User: Here is the target, a DUF1905 domain-containing protein from Chloroflexota, or possibly one domain of it: MSTTVEKTFVATVQIEGSFIFVALPFSPRQIWGARPRYRVAGTINGIPVSGTLGALQQDYFLRLSKAWLRDSGIEPGTHVTVQLTVISSDT
And the starting nanobody: QVQLVESGGGVVQPGRSLRLSCAASGSSYIILVMGWYRQAPGKQRELVASIIVESGGTNYADSVKGRFTISRDNSKNTMYLQMNSLKPEDTAVYYCYAMAISRANFDTDDPDRYWGQGTQVTVSS

Here is the predicted structure of the unmutated complex.
């Protein structure tokens, strides 16, 4: 099995208006190198998740849908364990 | 289109072991995450274990940690759940799950979800 860089971190599921997300406590560039965009896949509390990281100034975040959150059973505002790696067509 | 076929369910006594298998087909897809969910009568479906295909990272529900092991054989495109020290509360229908994306439309498509039909595991004396 070939191995790529996976980042595991603790985050809080946050809601601001209609925006549901988890913030990354690191720079994706430092982990996965410079890319025009960061398409990621992994898990939150083991639950499958994917998306393209959003950026605001210096911060990156993974947006979550209402449906995903509802199906996850996760209470917003609680700590979750996030595991992410970048998606590559070479894998 | 990814197709998932589970096998290995059955009826066993408490303390015994079972190994579930999930064969994935659909070579035109890249599988990103695979996992097992279970649903017991009268309960919500819950995550049991997951594995991130590229990194090998795993996650387990607290109720199965130390007893269940998820693994994957890339050469056969098959995922396994080794279930040791089974308890009556493990009785459920177990579903294989995958998140995958088309190779041909990799840059344009979002990953999609695929489910098996389920296999029954019954732990009773």
């Amino acid at each position: 099995m070939s191995t790529t860089v996976e980042k595991t971190f603790v985050a809080t599921v946050q809601i601001e208006g209609s925006f549901i997300f988890v913030a990354l406590p690191f720079s994706p560039r430092q982990i996965w190198g410079a890319r025009p965009r960061y398409r990621v896949a992994g898990t939150i509390n083991g639950i499958p998740v994917s998306g393209t990281l959003g950026a605001l100034q210096q911060d990156y975040f993974l947006r979550l849908s209402k449906a995903w959150l509802r199906d996850s059973g996760i209470e917003p505002g609680t700590h979750v364990t996030v595991q992410l790696t970048v998606i590559s067509s070479d894998t | 289109q990814v197709q998932l076929v589970e096998s290995g369910g059955g009826v066993v006594q408490p303390g015994r072991s079972l190994r579930l298998s999930c064969a994935a087909s659909g070579s035109s897809y890249i599988i990103l995450v695979m996992g097992w969910y279970r649903q017991a009568p009268g309960k919500q479906r819950e995550l049991v274990a997951s594995i991130i295909v590229e990194s090998g990272g795993t996650n387990y529900a607290d109720s199965v940690k130390g007893r269940f092991t998820i693994s994957r054989d890339n050469s056969k495109n098959t995922m396994y759940l080794q279930m040791n020290s089974l308890k009556p509360e493990d009785t459920a229908v177990y579903y294989c799950y995958a998140m995958a994306i088309s190779r041909a439309n990799f840059d344009t498509d979002d990953p999609d979800r695929y489910w098996g039909q389920g296999t029954q595991v019954t732990v009773s004396s």
Where do they meet?

Advisor: The site spans target strands and loops, including Thr4 and Glu6, Arg37 through Thr52, and Gln83 through Thr91. The nanobody mainly uses CDR2 and CDR3. Numbering is sequential along each chain, with no antibody scheme. All structures and binding effects here are computed estimates, not measurements.

User: Determine whether binding rises after P111A.

Advisor: Yes, it is predicted to rise, making this candidate the current lead. In CDR3, Pro111 rests against target Ser50, whereas alanine only grazes Ser50 and Arg39. New contacts form with target Thr85, and binder Arg103 hydrogen-bonds to target Thr91. Removing the rigid proline may let the loop settle better.

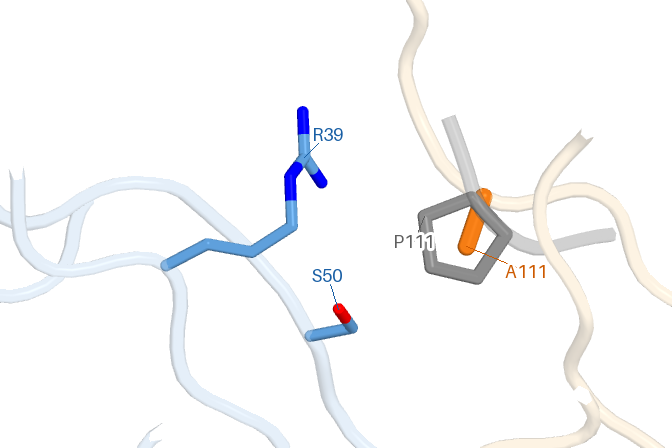
P111A near Arg39 and Ser50, with the old side chain gray, the new one orange and target residues blue. These views use one predicted model apiece and draw its polar contacts as dashes; only those that persist from model to model count as bonds in the text.

User: Briefly: S50I/S55N/G57S/Y97R and binding?

Advisor: They severely impair predicted binding. The lead's CDR2 serines, Ser50 and Ser55, hydrogen-bond to target Gly46 and Glu6, Gly57 lies near Glu6, and Tyr97 in CDR3 meets target Pro48. The candidate has no reliable placement, so no single edit can be blamed.

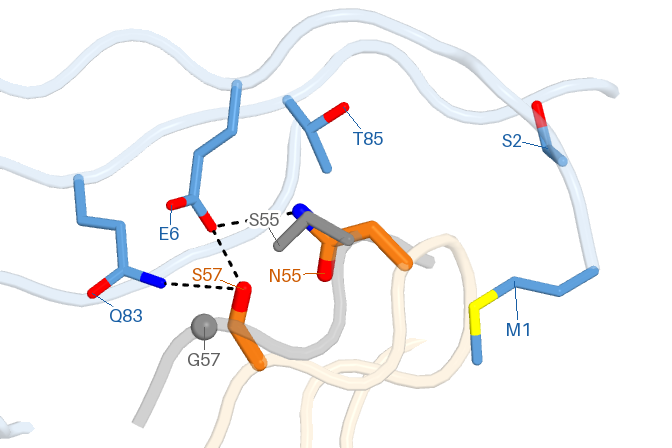
S55N and G57S near target Glu6, Gln83 and Thr85.

User: Is binding lost with E54A?

Advisor: No, it is predicted to hold, and the lead stands. Glu54 in CDR2 hydrogen-bonds to target Thr4 and contacts Thr85 and Ile87. Alanine just brushes the threonines, suggesting the glutamate contributes little overall.

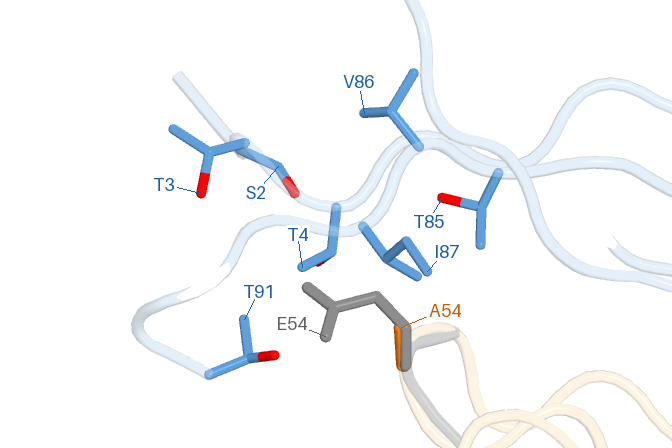
E54A near target Thr4, Thr85 and Ile87.

User: Does binding rise after I30F/S55P/R103N/F106W?

Advisor: No, predicted binding falls sharply. In the lead, Ile30 in CDR1 meets target Ser89, Ser55 and Arg103 make their hydrogen bonds, and Phe106 in CDR3 lies against target Arg39 and Ile87 through Ser89. Larger rings might crowd, and proline cannot replace serine's hydroxyl, but the modelled arrangement is too uncertain to tell.

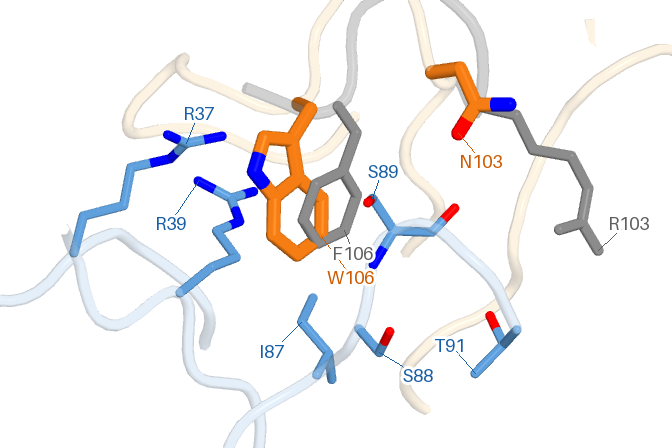
F106W and R103N near target Arg39, Ser89 and Thr91.

User: Briefly: F106Y and binding?

Advisor: It impairs predicted binding. Tyrosine keeps the backbone hydrogen bond to target Arg39 but leaves Ile87 and Ser88, and binder Arg103 releases target Thr91. A new salt bridge from binder Asp107 to target Arg37 does not rescue it. The added hydroxyl may be awkward to accommodate.

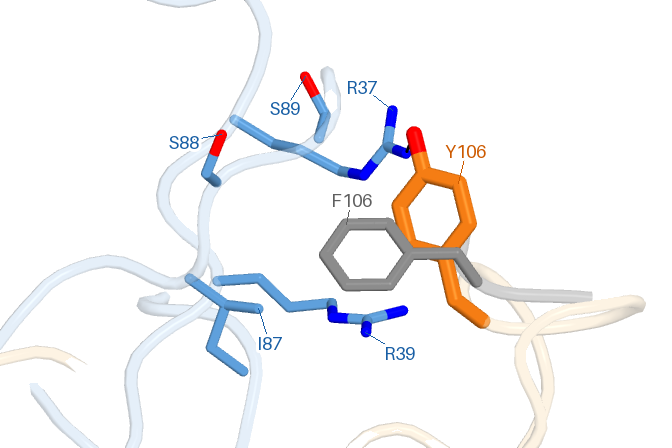
F106Y near target Arg39, Ile87 and Ser89.

User: Is binding lost with F106Y/A111G?

Advisor: Yes, it declines in the prediction. Tyr106 now touches target Ile87 and hydrogen-bonds to Ser89's backbone, but binder Ile30 and Arg103 lose their contacts. Gly111 gives up alanine's light touch on the target, so it offers no evident remedy for the tyrosine.

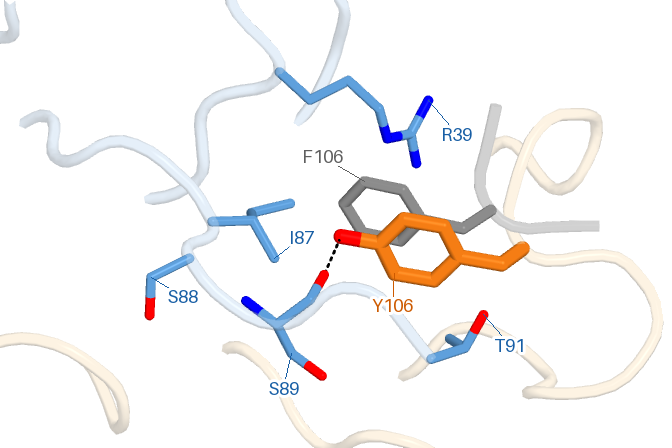
F106Y near target Arg39, Ile87 and Ser89.

User: Determine whether binding rises after F106G.

Advisor: No, predicted binding stays flat, and the lead is unchanged. The ring's contacts vanish, but the backbone bond to target Arg39 survives, and binder Glu54 gains a hydrogen bond to target Ser88. The ring seems dispensable here, so lost packing alone cannot explain tyrosine's result.

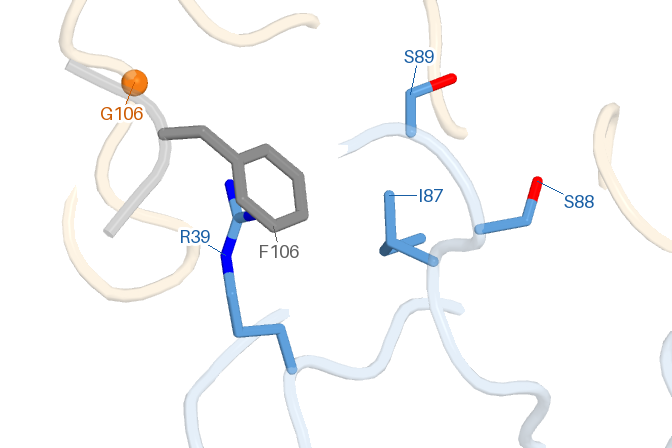
F106G near target Arg39 and Ile87 through Ser89.

User: Briefly: S50F and binding?

Advisor: It weakens predicted binding. Binder position 50 trades its hydrogen bond with target Gly46 for contact with Pro48, while binder Ile52 loses target Thr43. The bulky ring may push this part of CDR2 away.

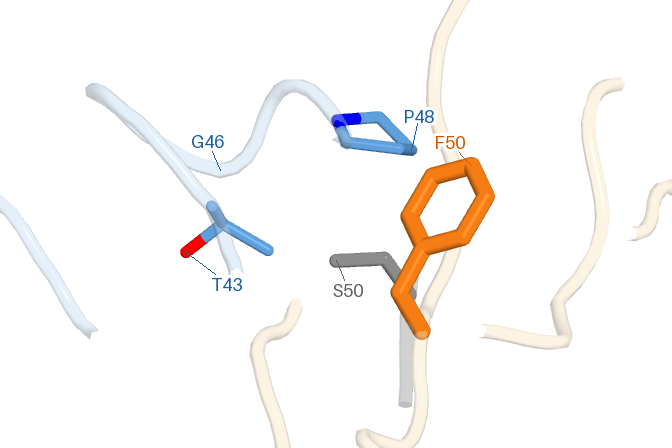
S50F near target Thr43, Gly46 and Pro48.

User: Is binding lost with I30L/R113M?

Advisor: No, a gain is predicted, and this becomes the current lead. Position 30 shifts from target Ser89 to Thr91. In CDR3, Arg113's salt bridge with target Asp71 gives way to methionine against Pro48, a plausible nonpolar match. Binder Thr58 also gains a backbone hydrogen bond to target Gln83. The edits' shares cannot be separated here.

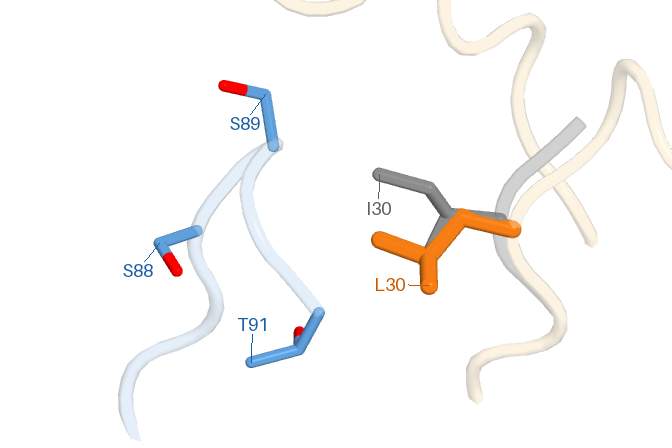
I30L near target Ser88, Ser89 and Thr91.

User: Does binding rise after S50G/E54A/M99F/T108N?

Advisor: Yes, it rises in the prediction, and all these edits join the current lead. Gly50 gives up the bond to target Gly46, while Ala54 bonds to target Thr4 through its backbone. In CDR3, Phe99 covers target Pro48, Val49 and Ser50 as methionine does, and position 108 still has no lasting contact. Binder Asp107 and Asp109 gain salt bridges to target Arg37 and Arg39. That charge pairing may help, but no one edit earns the credit.

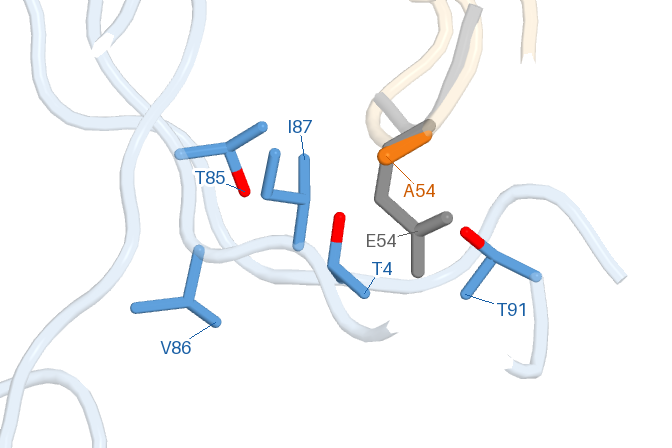
E54A near target Thr4 and Thr85.

User: Briefly: G57L/F106L and binding?

Advisor: They greatly impair predicted binding. Leu57 presses against target Glu6 and Gln83, which glycine only skims, and binder Ala54 and Ser55 lose hydrogen bonds to target Thr4 and Glu6. Leu106 retains only the backbone bond to target Arg39. Since glycine is tolerated at 106 in an earlier lead, crowding at 57 is a plausible but unproven cause.

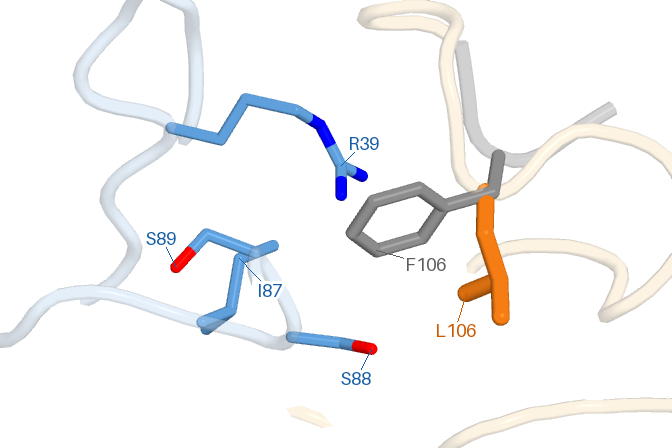
F106L near target Arg39 and Ile87 through Ser89.

User: Is binding lost with L30I/G57D/T58S/Y97G?

Advisor: Yes, a decline is predicted. Asp57 puts a negative charge beside target Glu6, and binder Ser55 loses its bond there. Gly97 abandons target Pro48. Ile30 returns to target Ser89, and Ser58 keeps the backbone bond to target Gln83. Repulsion and lost ring contact could both contribute.

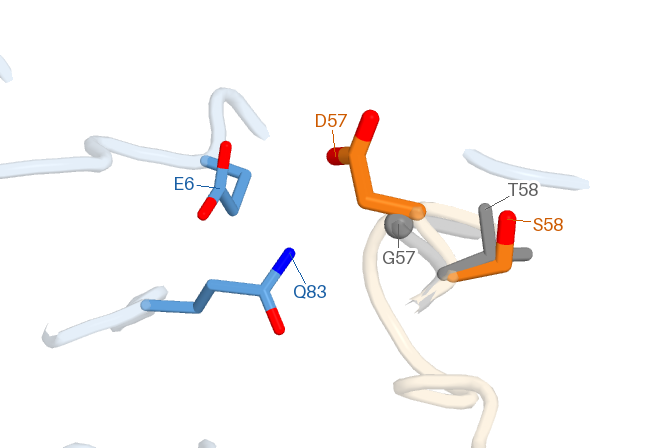
G57D and T58S near target Glu6 and Gln83.

User: Determine whether binding rises after I52H/Y97F.

Advisor: No, predicted binding falls. His52 in CDR2 keeps isoleucine's contacts with target Gly42, Thr43 and Gln83, adding hydrogen bonds to Glu6 and Thr43. Phe97 still meets target Pro48. However, binder Val33 leaves Pro48, and Ala54 and Ser55 loosen from target Thr4 and Thr85. The new bonds may come at their neighbours' expense.

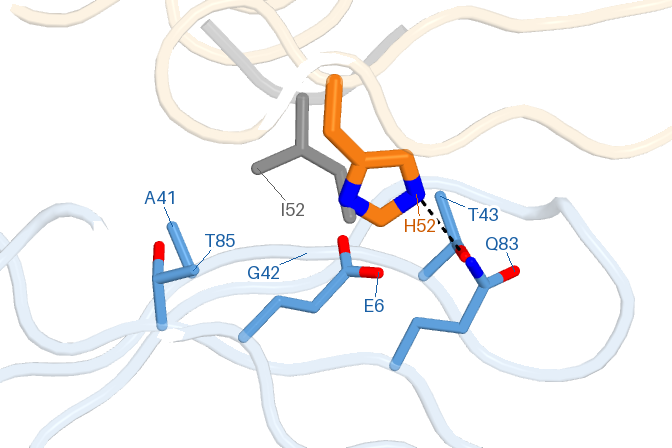
I52H near target Glu6, Gly42, Thr43 and Gln83.

User: Briefly: L30I and binding?

Advisor: Essentially no effect is predicted, so Leu30 stays. Leucine now only grazes target Ser88 and Thr91, while isoleucine rests on Ser89. This indifference hints that R113M matters more in their joint gain.

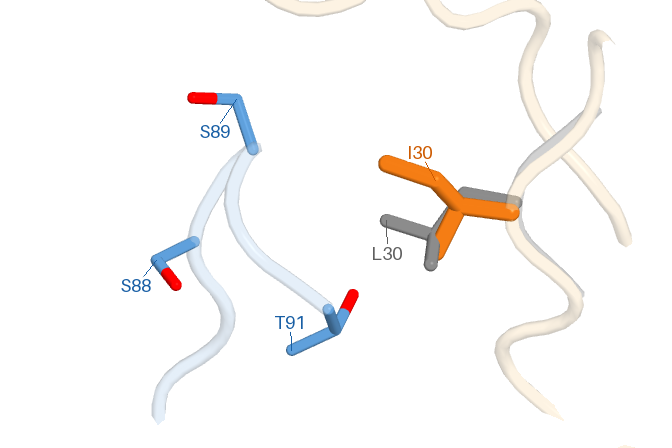
L30I near target Ser88, Ser89 and Thr91.

User: Is binding lost with I52L/G57S/F99L/F106Y?

Advisor: Yes, predicted binding drops steeply. Leu52 loses target Thr43, and Leu99 loses target Ser50. Ser57 gains a hydrogen bond to target Glu6, and Tyr106 gains one to Ile87's backbone while leaving Ser88. Tyrosine is already unfavorable alone in an earlier lead, and poorer fit elsewhere may compound that.

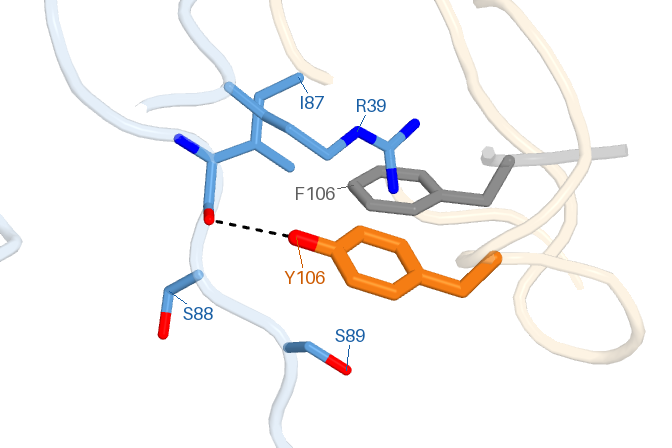
F106Y near target Arg39, Ile87 and Ser89.

User: Does binding rise after S55Q/F99L?

Advisor: No, it is predicted to fall. The longer Gln55 hydrogen-bonds to target Thr4 and Thr85 but loses serine's bond to Glu6, and binder Ala54 loses a bond to Thr4. Leu99 again misses target Ser50. Either edit could be responsible.

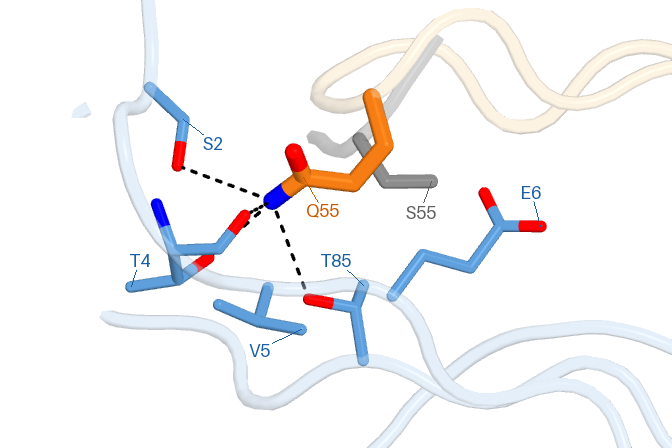
S55Q near target Thr4, Glu6 and Thr85.

User: Briefly: L30G/S55T/D109G/A111D and binding?

Advisor: They impair predicted binding. Gly109 forfeits the salt bridge to target Arg39 and contacts with Gly51 and Thr52, a likely cost. Thr55 keeps the bond to target Glu6 but loses the backbone bond to Thr4. Gly30 and Asp111 lose their faint contacts, and binder Phe106 slips off target Ser88 and Ser89.

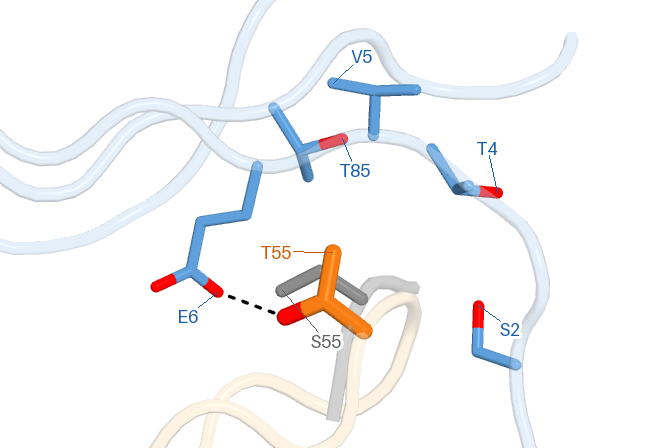
S55T near target Thr4, Glu6 and Thr85.

User: Is binding lost with F99Y/M113I?

Advisor: No, predicted binding is preserved, and the lead stands. Tyr99 keeps the ring's contacts and adds hydrogen bonding to target Ser50, while Ile113 reaches target Pro48 less well than methionine. These effects may cancel, or both may be small.

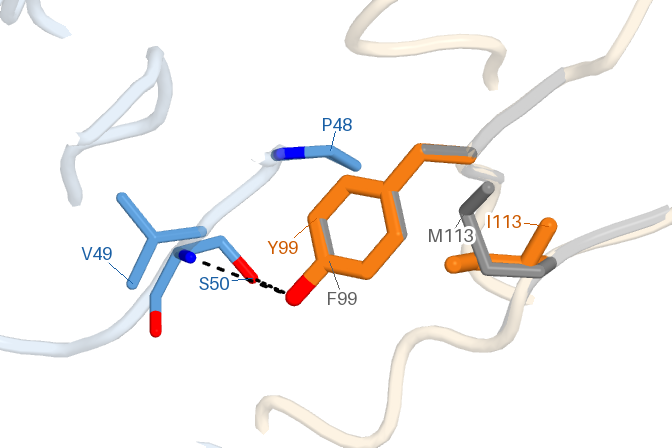
F99Y and M113I near target Pro48, Val49 and Ser50.

User: Which design comes out best overall?

Advisor: The one carrying I30L/S50G/E54A/M99F/T108N/P111A/R113M, with a confidently modelled interface and far better predicted binding than the start: QVQLVESGGGVVQPGRSLRLSCAASGSSYLILVMGWYRQAPGKQRELVAGIIVASGGTNYADSVKGRFTISRDNSKNTMYLQMNSLKPEDTAVYYCYAFAISRANFDNDDADMYWGQGTQVTVSS

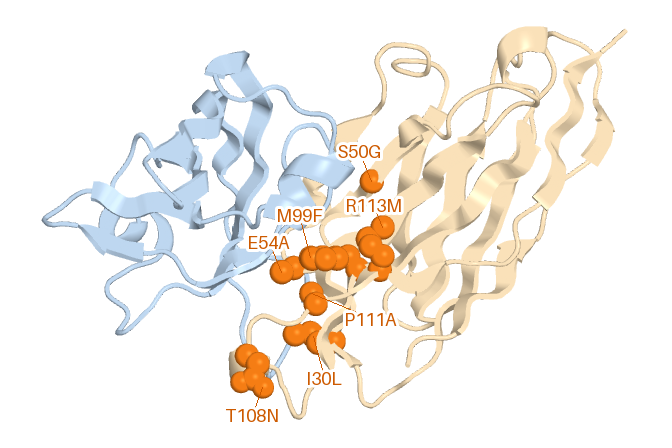
The final complex, with the target pale blue, the binder pale orange and side chains changed from the start as orange spheres.

User: What does this target want from a binder?

Advisor: The predictions favor nonpolar cover around target Pro48, from binder Val33, Tyr97, Met113 and an aromatic residue at 99, with Leu32 against target Ala41 and Ile87. They also favor acidic Asp107 and Asp109 facing target Arg37 and Arg39.

In CDR2, they favor Ile52 against target Gly42 and Thr43, and small residues nearby: Ala54 and Ser55 bonding to target Thr4 and Glu6, Gly57 leaving room, and Thr58 bonding through its backbone to target Gln83. Much of this evidence comes from combined edits.

Binder position 111 does better with alanine than proline, 30 accepts leucine or isoleucine, and 106 bonds to target Arg39 through its backbone, with phenylalanine or, in an earlier lead, glycine. The predictions disfavor Tyr106 and Phe50 and, less certainly, bulk or negative charge at 57. Extra hydrogen bonds are no guarantee of improvement, especially when neighbouring contacts are lost.